The target is a response regulator from Alphaproteobacteria, possibly a single domain of it: MTRIGGITEDLTQEEVNQVYIVSTTAAEVRRLAGLVRSIGHRAQIFDSASTFLDVATVLAPGCVLVDLRRRRKEGLSILRELRARSIPLPTVALDAPTTDAMTGVAAMKAGATDYVIAKDEASLRTLLAKTLAECHAMVRLTTRDENADARVARLTPREREVLVGLLGGGTNKSIGQKLGISPRTVELHRAQVMNRLNAGSLTELLQIALAAGITPSGAH

The starting design is a 68-residue minibinder: SDDDEREERRRRLEREMQRLLFEMLEIRDELGETGNPVRVFRLNRQFRRAARQFLEVEEEQEEDEEAQ

Folding the sequences together gives this model.
């Protein structure tokens, strides 16, 4: 048995472990939900694509498991709709073995985040355990990035300029020279940035800024 | 030419994906019992990687055709 991811998070267990199961038959959905629960995730079942898509934008962070083995056209439609609507739920497409490699390429082209070919029940359990752990790790990282964006969005333009200077390694004096303000004024803005971002240290401040995509010179 | 090299790369990737599918289907028969789930997982990841590269080749071709 391989280790399930080692990431520790302060997200609630329900949010971290949520798996939304879509596009399967009534009999298979019970097997998949049982399997997903047996490996430690919460499973929520949707009877149809339309039911799922009606609420997709308000679902808690989680992974979507789309079963292509039985209702392939419906499953591909769900993938395309999630992509077209820019819904930030990573998707795992589950497919049956095939002799045509282009079958799997089609699922990835439709928008699947991950693609799994299940040979048998034993391999399915191991594949889902590893793939869903990776998917939930992605969910955790994405959620943290959104928090950083929201925190940084509250900065004033001047506070943002001071933050950029700090990322570039600037002192209060050098930042003040660039911005046409005194080093004392830079220090006041720096303190306000620390407070608005709830950062307890310069290191933490810079980590938040980097997670929000702020760079010292406009490099991408 | 660059077009010939791109087409050869596409064909190599398609053959690699096809080989991975066949290998995955035959694991159980080789051992006579249940297959090795860890090996099936590794083959799945190799297939996924090849498929992403294949899609990258298709996107490059579309971009070049649109630029002309």
């Amino acid at each position: 048995m391989t280790r399930i991811g080692g990431i520790t998070e302060d997200l609630t267990q329900e949010e971290v472990n949520q798996v939304y199961i879509v596009s399967t038959t009534a009999a298979e959905v019970r097997r998949l939900a049982g399997l997903v629960r047996s490996i430690g995730h919460r499973a929520q079942i949707f009877d149809s694509a339309s039911t799922f898509l009606d609420v997709a934008t308000v679902l808690a962070p989680g992974c979507v498991l789309v079963d292509l083995r039985r209702r392939r056209k419906e499953g591909l439609s769900i993938l395309r709709e999630l992509r077209a609507r820019s819904i930030p739920l990573p998707t795992v497409a589950l497919d049956a073995p095939t002799t045509d490699a282009m079958t799997g390429v089609a699922a990835m082209k439709a928008g699947a985040t991950d693609y799994v070919i299940a040979k048998d029940e034993a391999s399915l359990r191991t594949l889902l355990a590893k793939t869903l752990a990776e998917c939930h790790a992605m969910v955790r990282l994405t959620t943290r990035d959104e928090n950083a964006d929201a925190r940084v969005a509250r900065l004033t333009p001047r506070e943002r300029e001071v933050l950029v200077g700090l990322l570039g390694g600037g002192t209060n004096k050098s930042i003040g020279q660039k911005l046409g303000i005194s080093p004392r004024t830079v220090e006041l803005h720096r303190a306000q940035v620390m407070n608005r971002l709830n950062a307890g240290s310069l290191t933490e401040l810079l980590q938040i800024a980097l997670a929000a995509g702020i760079t010292p010179s406009g490099a991408h | 030419s660059d077009d010939d090299e791109r087409e050869e790369r596409r064909r190599r990737l398609e053959r690699e994906m096809q080989r991975l599918l066949f290998e995955m289907l035959e694991i159980r028969d080789e051992l006579g019992e249940t297959g090795n789930p860890v090996r099936v997982f590794r083959l799945n990841r190799q297939f996924r990687r090849a498929a992403r590269q294949f899609l990258e080749v298709e996107e490059e071709q579309e971009e070049d055709e649109e630029a002309q």

Two binder helices meet the target. Helix 1 lies along the target's Pro97 to Val105, while helix 2 spans its helical residues Met102, Val105 and Met108, the strand from Asp114 to Ile117, and the helix bearing Leu127. Residues named below belong to the binder if numbered up to 68, and otherwise to the target. All structures and binding outcomes here are computed, and none comes from experiment. Each design is compared with the parent, the best design so far.

Binder Met24 grazes the target's Ile117 and Lys119, and Leu55 rests on Val105, Met108 and Lys109. Is a design with Met24 to Ala and Leu55 to Val worse at binding than the parent?

Result: Yes, it is predicted to be worse, and no reliable pose emerges. Both side chains shrink, which may cost packing, but neither change can be blamed individually.

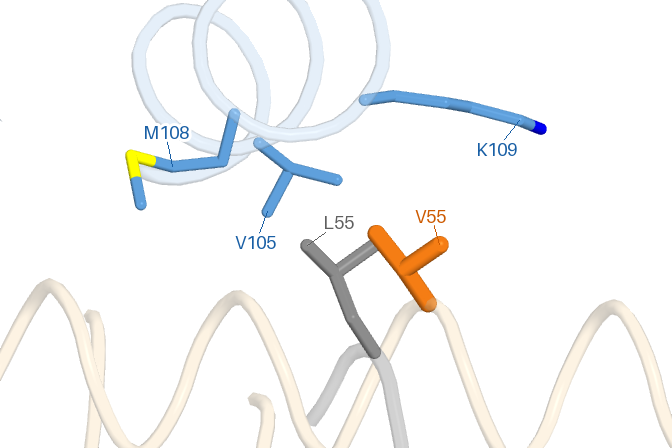
Leu55 to Val beside Val105, Met108 and Lys109, with the old side chain gray, the new one orange and target residues blue. Throughout, dashed lines are the polar contacts of just the one model drawn; the text follows the consensus of the predictions, so the two can differ.

Leu25, in helix 1, sits against the target's Pro97. Following Leu25 to Ile, how does the binder compare with the parent?

Result: It is predicted to bind worse, with an uncertain placement. Isoleucine is just as large but branches nearer the backbone, so shape probably matters beside this loop.

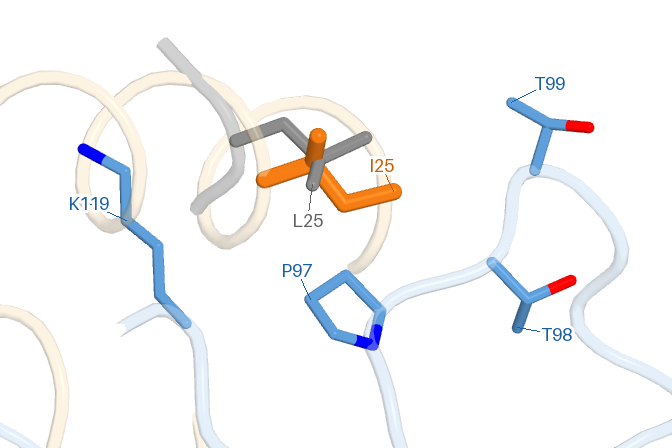
Leu25 to Ile, overlaid on the parent's pose, near Pro97, Thr98, Thr99 and Lys119.

Phe22 touches the target's Thr99, and Phe47 lies against Ala101, Gly104 and Tyr115. What would you expect from Phe22 to Asp with Phe47 to Ile?

Result: Expect weaker binding, with no dependable pose. Small alanine and glycine leave room for a flat ring that isoleucine may not fill, and aspartate puts charge where another ring packed. Either could be responsible.

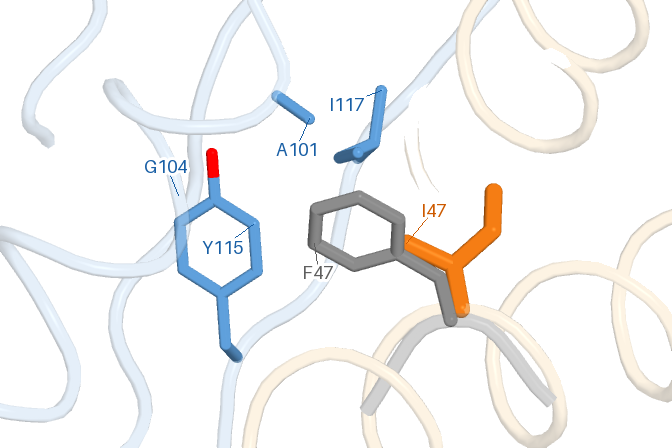
Phe47 to Ile, overlaid on the parent's pose, near Ala101, Gly104, Tyr115 and Ile117.

Glu14, in helix 1, leans on the target's Met102. Would Glu14 to Asp be expected to raise or lower binding?

Result: Neither; predicted binding is about the same, and the parent stays. The pose is uncertain, but keeping the charge on a shorter side chain apparently offers methionine nothing new.

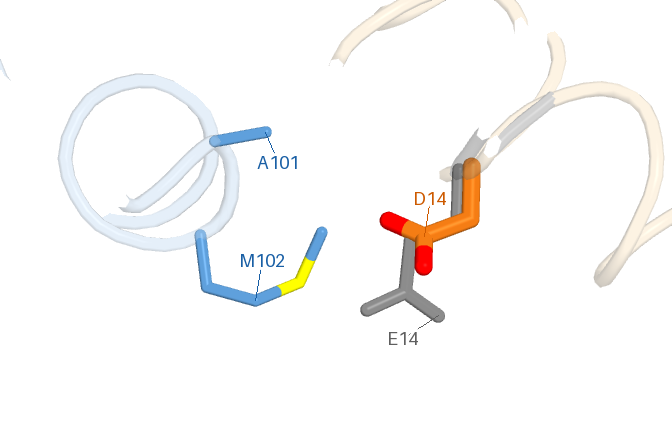
Glu14 to Asp, overlaid on the parent's pose, near Ala101 and Met102.

Asn44, in helix 2, hydrogen-bonds to the backbone of the target's Ile117 and touches Leu127, while Leu25 meets Pro97. Does Leu25 to Met with Asn44 to Phe improve binding?

Result: No, it is a predicted regression without a trustworthy pose. Phenylalanine's ring cannot make that hydrogen bond, though the more flexible methionine might also contribute.

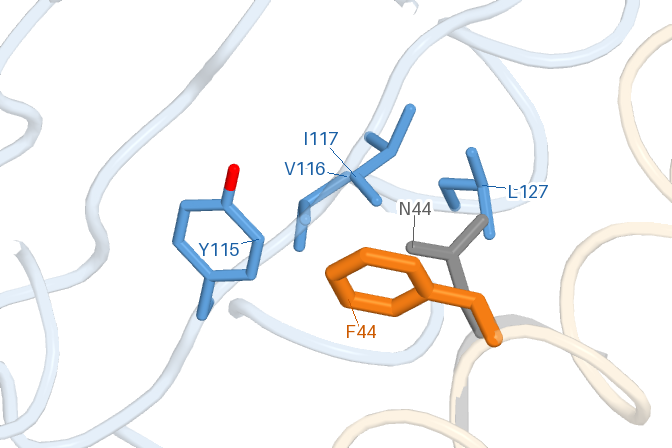
Asn44 to Phe, overlaid on the parent's pose, near Tyr115, Val116, Ile117 and Leu127.

Leu25 covers the target's Pro97, and Phe47 covers Ala101, Gly104 and Tyr115. Is Leu25 to Tyr with Phe47 to Leu positive, negative or null for affinity?

Result: Negative, by prediction, and the binder finds no clear placement. Tyrosine may crowd the loop, or leucine may underfill the ring's space; the pair does not separate these possibilities.

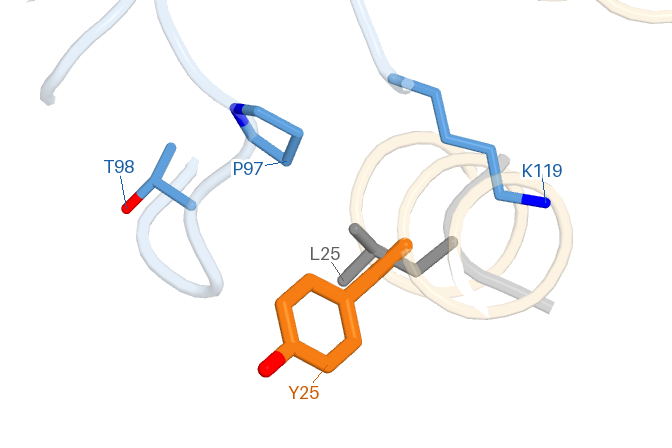
Leu25 to Tyr, overlaid on the parent's pose, near Pro97, Thr98 and Lys119.

Asn44 bonds to the target's Ile117 backbone and contacts Leu127. Is Asn44 to Phe, on its own, worse at binding than the parent?

Result: Yes, it is computed to be worse, again without a reliable pose. This change suffices for a loss, suggesting that the strand's backbone needs a polar partner or has little room for this ring.

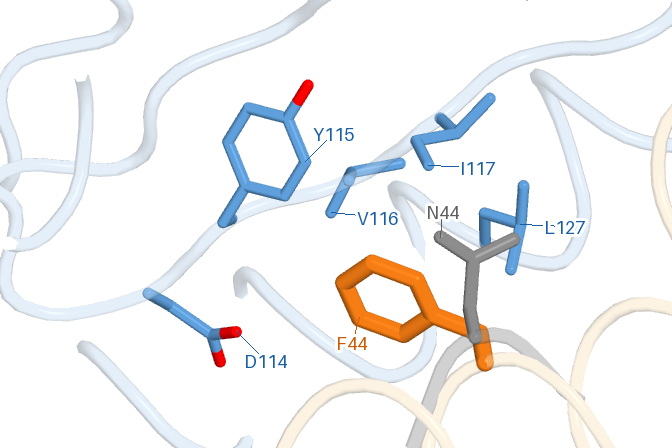
Asn44 to Phe, overlaid on the parent's pose, near Asp114 through Ile117 and Leu127.

Met24 brushes the target's Ile117 and Lys119, and Pro37, early in helix 2, rests on Thr126. Following Met24 to Ile and Pro37 to Asn, how does binding compare?

Result: It is predicted to be weaker, and the pose is unresolved. Losing proline may loosen the helix's start or its packing, although isoleucine's branching could also be at fault.

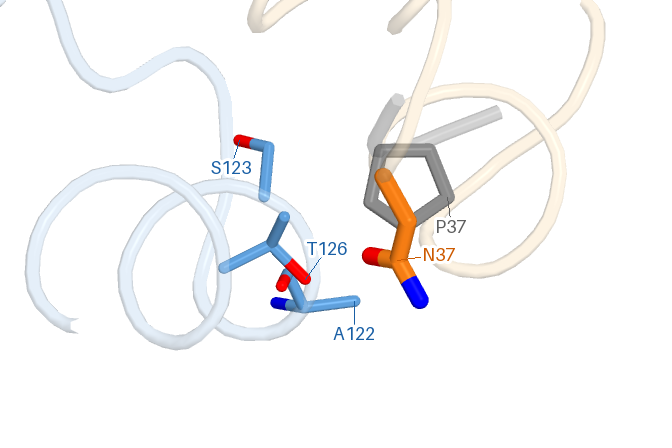
Pro37 to Asn, overlaid on the parent's pose, near Ala122, Ser123 and Thr126.

Glu26, in helix 1, makes only glancing contact with the target's Lys119. What would you expect from Glu26 to Leu?

Result: Expect much stronger binding; this becomes the parent. Leu26 has no lasting target contact, but binder Arg45 gains a salt bridge with Asp114, and Ala51 meets Met108. Local contacts do not explain the gain. Leucine may steady the helix, or removing a negative charge may help.

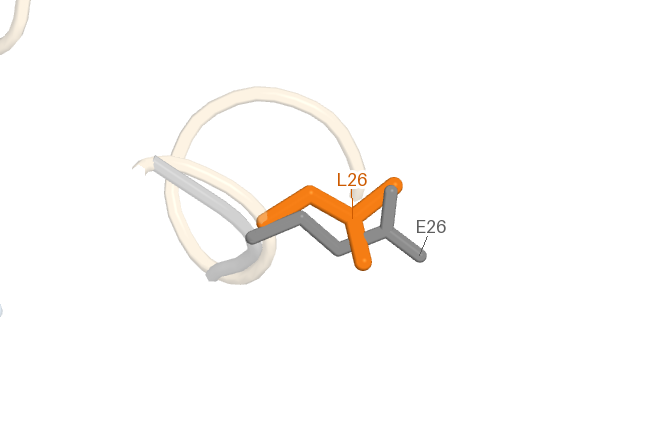
Glu26 to Leu, with no target residue near enough to be drawn.

Glu14 lies against the target's Met102, and Leu55 against Val105, Met108 and Lys109. Would Glu14 to Leu with Leu55 to Ile be expected to raise or lower binding?

Result: Raise it, in the prediction, and both changes are kept. Leu14 lightly touches Ala101 and Met102, Ile55 retains the same partners, and binder Ala51 leaves Met108. Leucine plausibly suits this nonpolar patch better than an acid, but neither change is isolated.

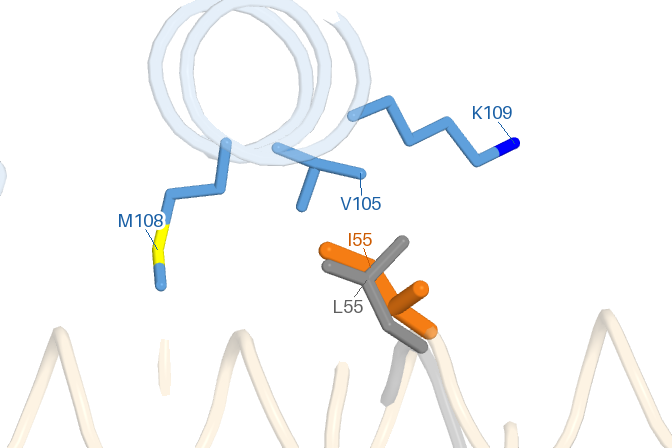
Leu55 to Ile beside Val105, Met108 and Lys109.

Asn44 now contacts the target's Val116 and Ile117, bonding to the latter's backbone. Does Asn44 to His improve binding?

Result: No, it is a large predicted regression. His44 keeps the hydrogen bond and packs against Ile117 and Leu127. Binder Gln18 and Leu25 gain contacts, but Met24 loses Ile117 and Arg45 loses its bridge to Asp114. With these neighbors, the larger ring may shift the interface unfavorably.

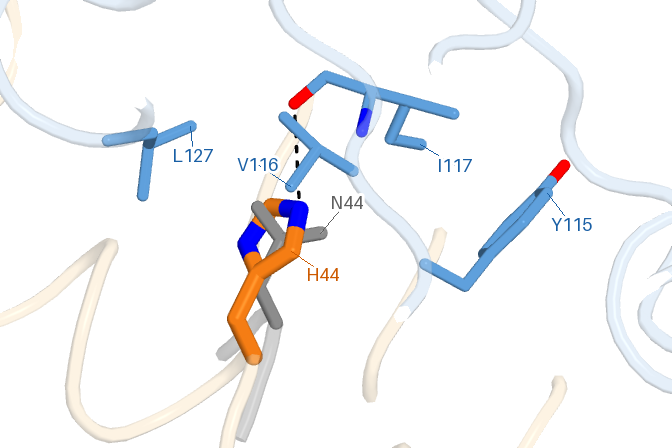
Asn44 to His beside Tyr115, Val116, Ile117 and Leu127.

In helix 2, Arg52 lies on the target's Met108, and Phe54 on Met102 and Val105. Is Arg52 to Tyr with Phe54 to Trp positive, negative or null for affinity?

Result: Strongly negative, as modelled, with no credible pose. Tryptophan may overfill its spot, or tyrosine may lack arginine's useful charge and flexibility.

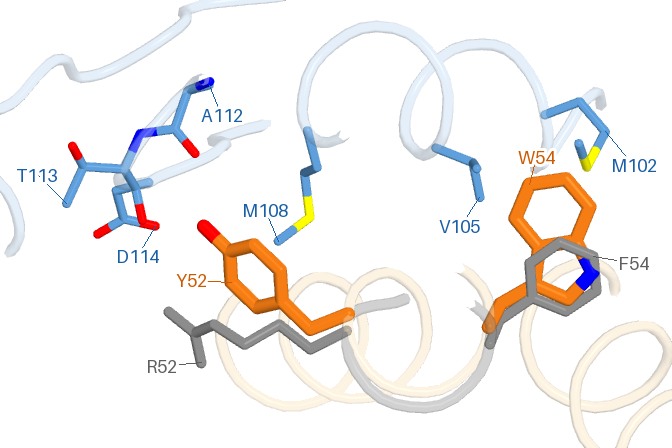
Phe54 to Trp and Arg52 to Tyr, overlaid on the parent's pose, near Met102, Val105, Met108 and Ala112 through Asp114.

Met24 now rests on the target's Ile117, while Arg28, a helical turn away, has no persistent partner. Is Met24 to Gln with Arg28 to Met worse at binding than the parent?

Result: No, it is predicted to be better, and both changes carry forward. Gln24 only skims Ile117, but Met28 reaches Ala118, Lys119 and Ser123. Binder Leu21 picks up Ile117, while Asn44 loses its bond there. A neutral chain may settle beside Lys119 more easily than arginine, though the credit cannot be divided.

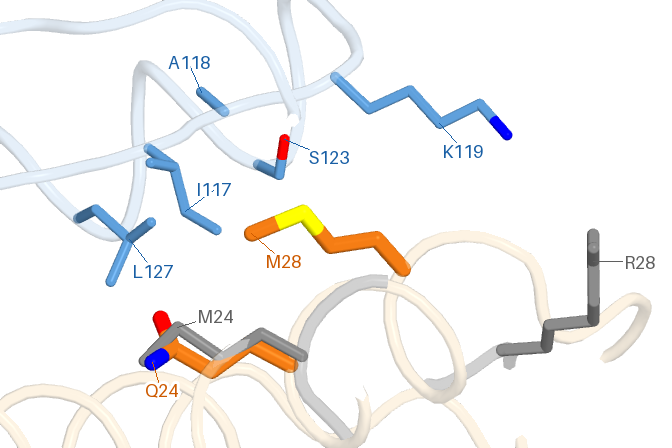
Arg28 to Met and Met24 to Gln, with the old binder overlaid on the new pose, near Ile117, Ala118, Lys119, Ser123 and Leu127.

In this parent, Asn44 hydrogen-bonds to the backbone of the target's Tyr115. Following Asn44 to His, how does binding compare?

Result: It is predicted to be far weaker, with no settled pose. Histidine can form hydrogen bonds, so poor fit in these surroundings is the likelier reason.

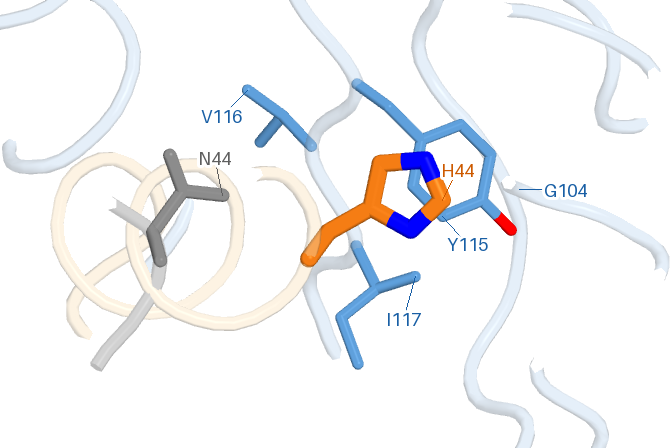
Asn44 to His, overlaid on the parent's pose, near Gly104, Tyr115, Val116 and Ile117.

Val40 touches the target's Leu127, one turn from Asn44 and its bond to the Tyr115 backbone. What would you expect from Val40 to Leu with Asn44 to His?

Result: Expect stronger binding; this is the new parent. Both residues pack against Leu127, and His44 hydrogen-bonds to Asp114 as well as the Tyr115 backbone. Binder Met28 gains Ile117 and Leu31 gains Ser123 and Thr126, although Arg45 loses its bridge to Glu134. Only Leu40 distinguishes this design from the previous one, so the longer side chain may seat the helix in a way that accommodates histidine. Leu40 is not tested alone.

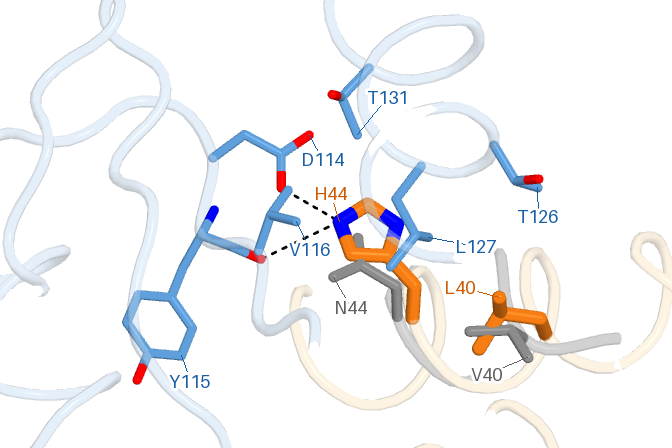
Asn44 to His and Val40 to Leu beside Asp114, Tyr115, Val116, Thr126, Leu127 and Thr131.

Phe22 still rests on the target's Thr99, while Arg45 has no steady partner. Would Phe22 to Asp with Arg45 to Asp be expected to raise or lower binding?

Result: Lower it sharply, by prediction, leaving no dependable pose. The ring's packing may be missed, and Asp45 could be repelled by the target's Asp114 and Glu134.

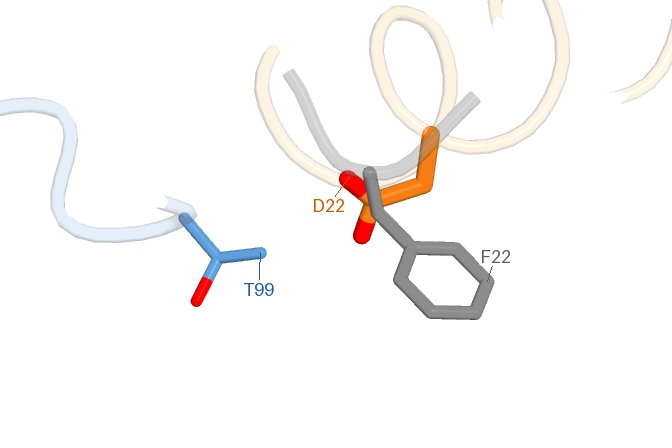
Phe22 to Asp, overlaid on the parent's pose, near Thr99.

The best design carries Leu14, Gln24, Leu26, Met28, Leu40, His44 and Ile55. It has a confidently modelled interface and is predicted to bind far better than the start: SDDDEREERRRRLLREMQRLLFEQLLIMDELGETGNPVRLFRLHRQFRRAARQFIEVEEEQEEDEEAQ

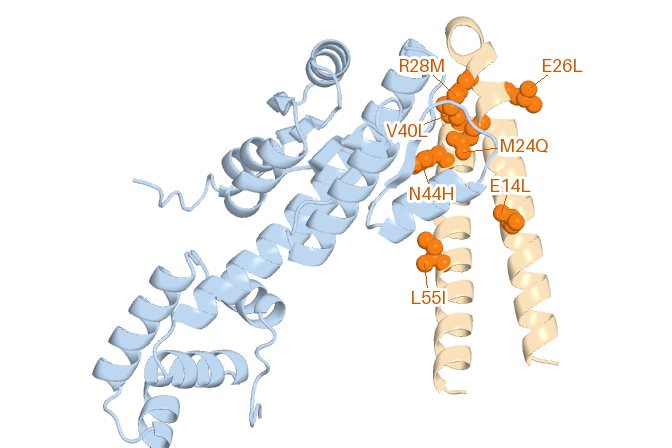
The final complex, with the target pale blue, the binder pale orange and side chains that differ from the start as orange spheres.

The predictions favor a largely nonpolar binder face. Leu21, Phe22 and Leu25 cover the target's Pro97 to Ala101 stretch, with Phe47 against Ala101 and Tyr115. Leu14, Met17, Phe54 and Ile55 share the patch around Met102, Val105 and Met108, and Met28 reaches Ile117 through Lys119 and Ser123. Position 26 favors leucine over glutamate despite making no steady contact.

Along the target's strand, they favor a hydrogen-bonding side chain at binder position 44: asparagine alongside Val40, or histidine alongside Leu40. Complementary charges complete the model, with Arg48 bridging to Asp114 and Glu134, Asp29 to Lys119, and Glu58 and Glu62 to Lys109.

The predictions argue against Ile25, Phe44, and His44 without Leu40. Less certainly, because these changes come only in pairs, they discourage aspartate at 22 or 45, replacing Pro37 or Phe47, shrinking 55 to valine, and putting tyrosine at 52 or tryptophan at 54.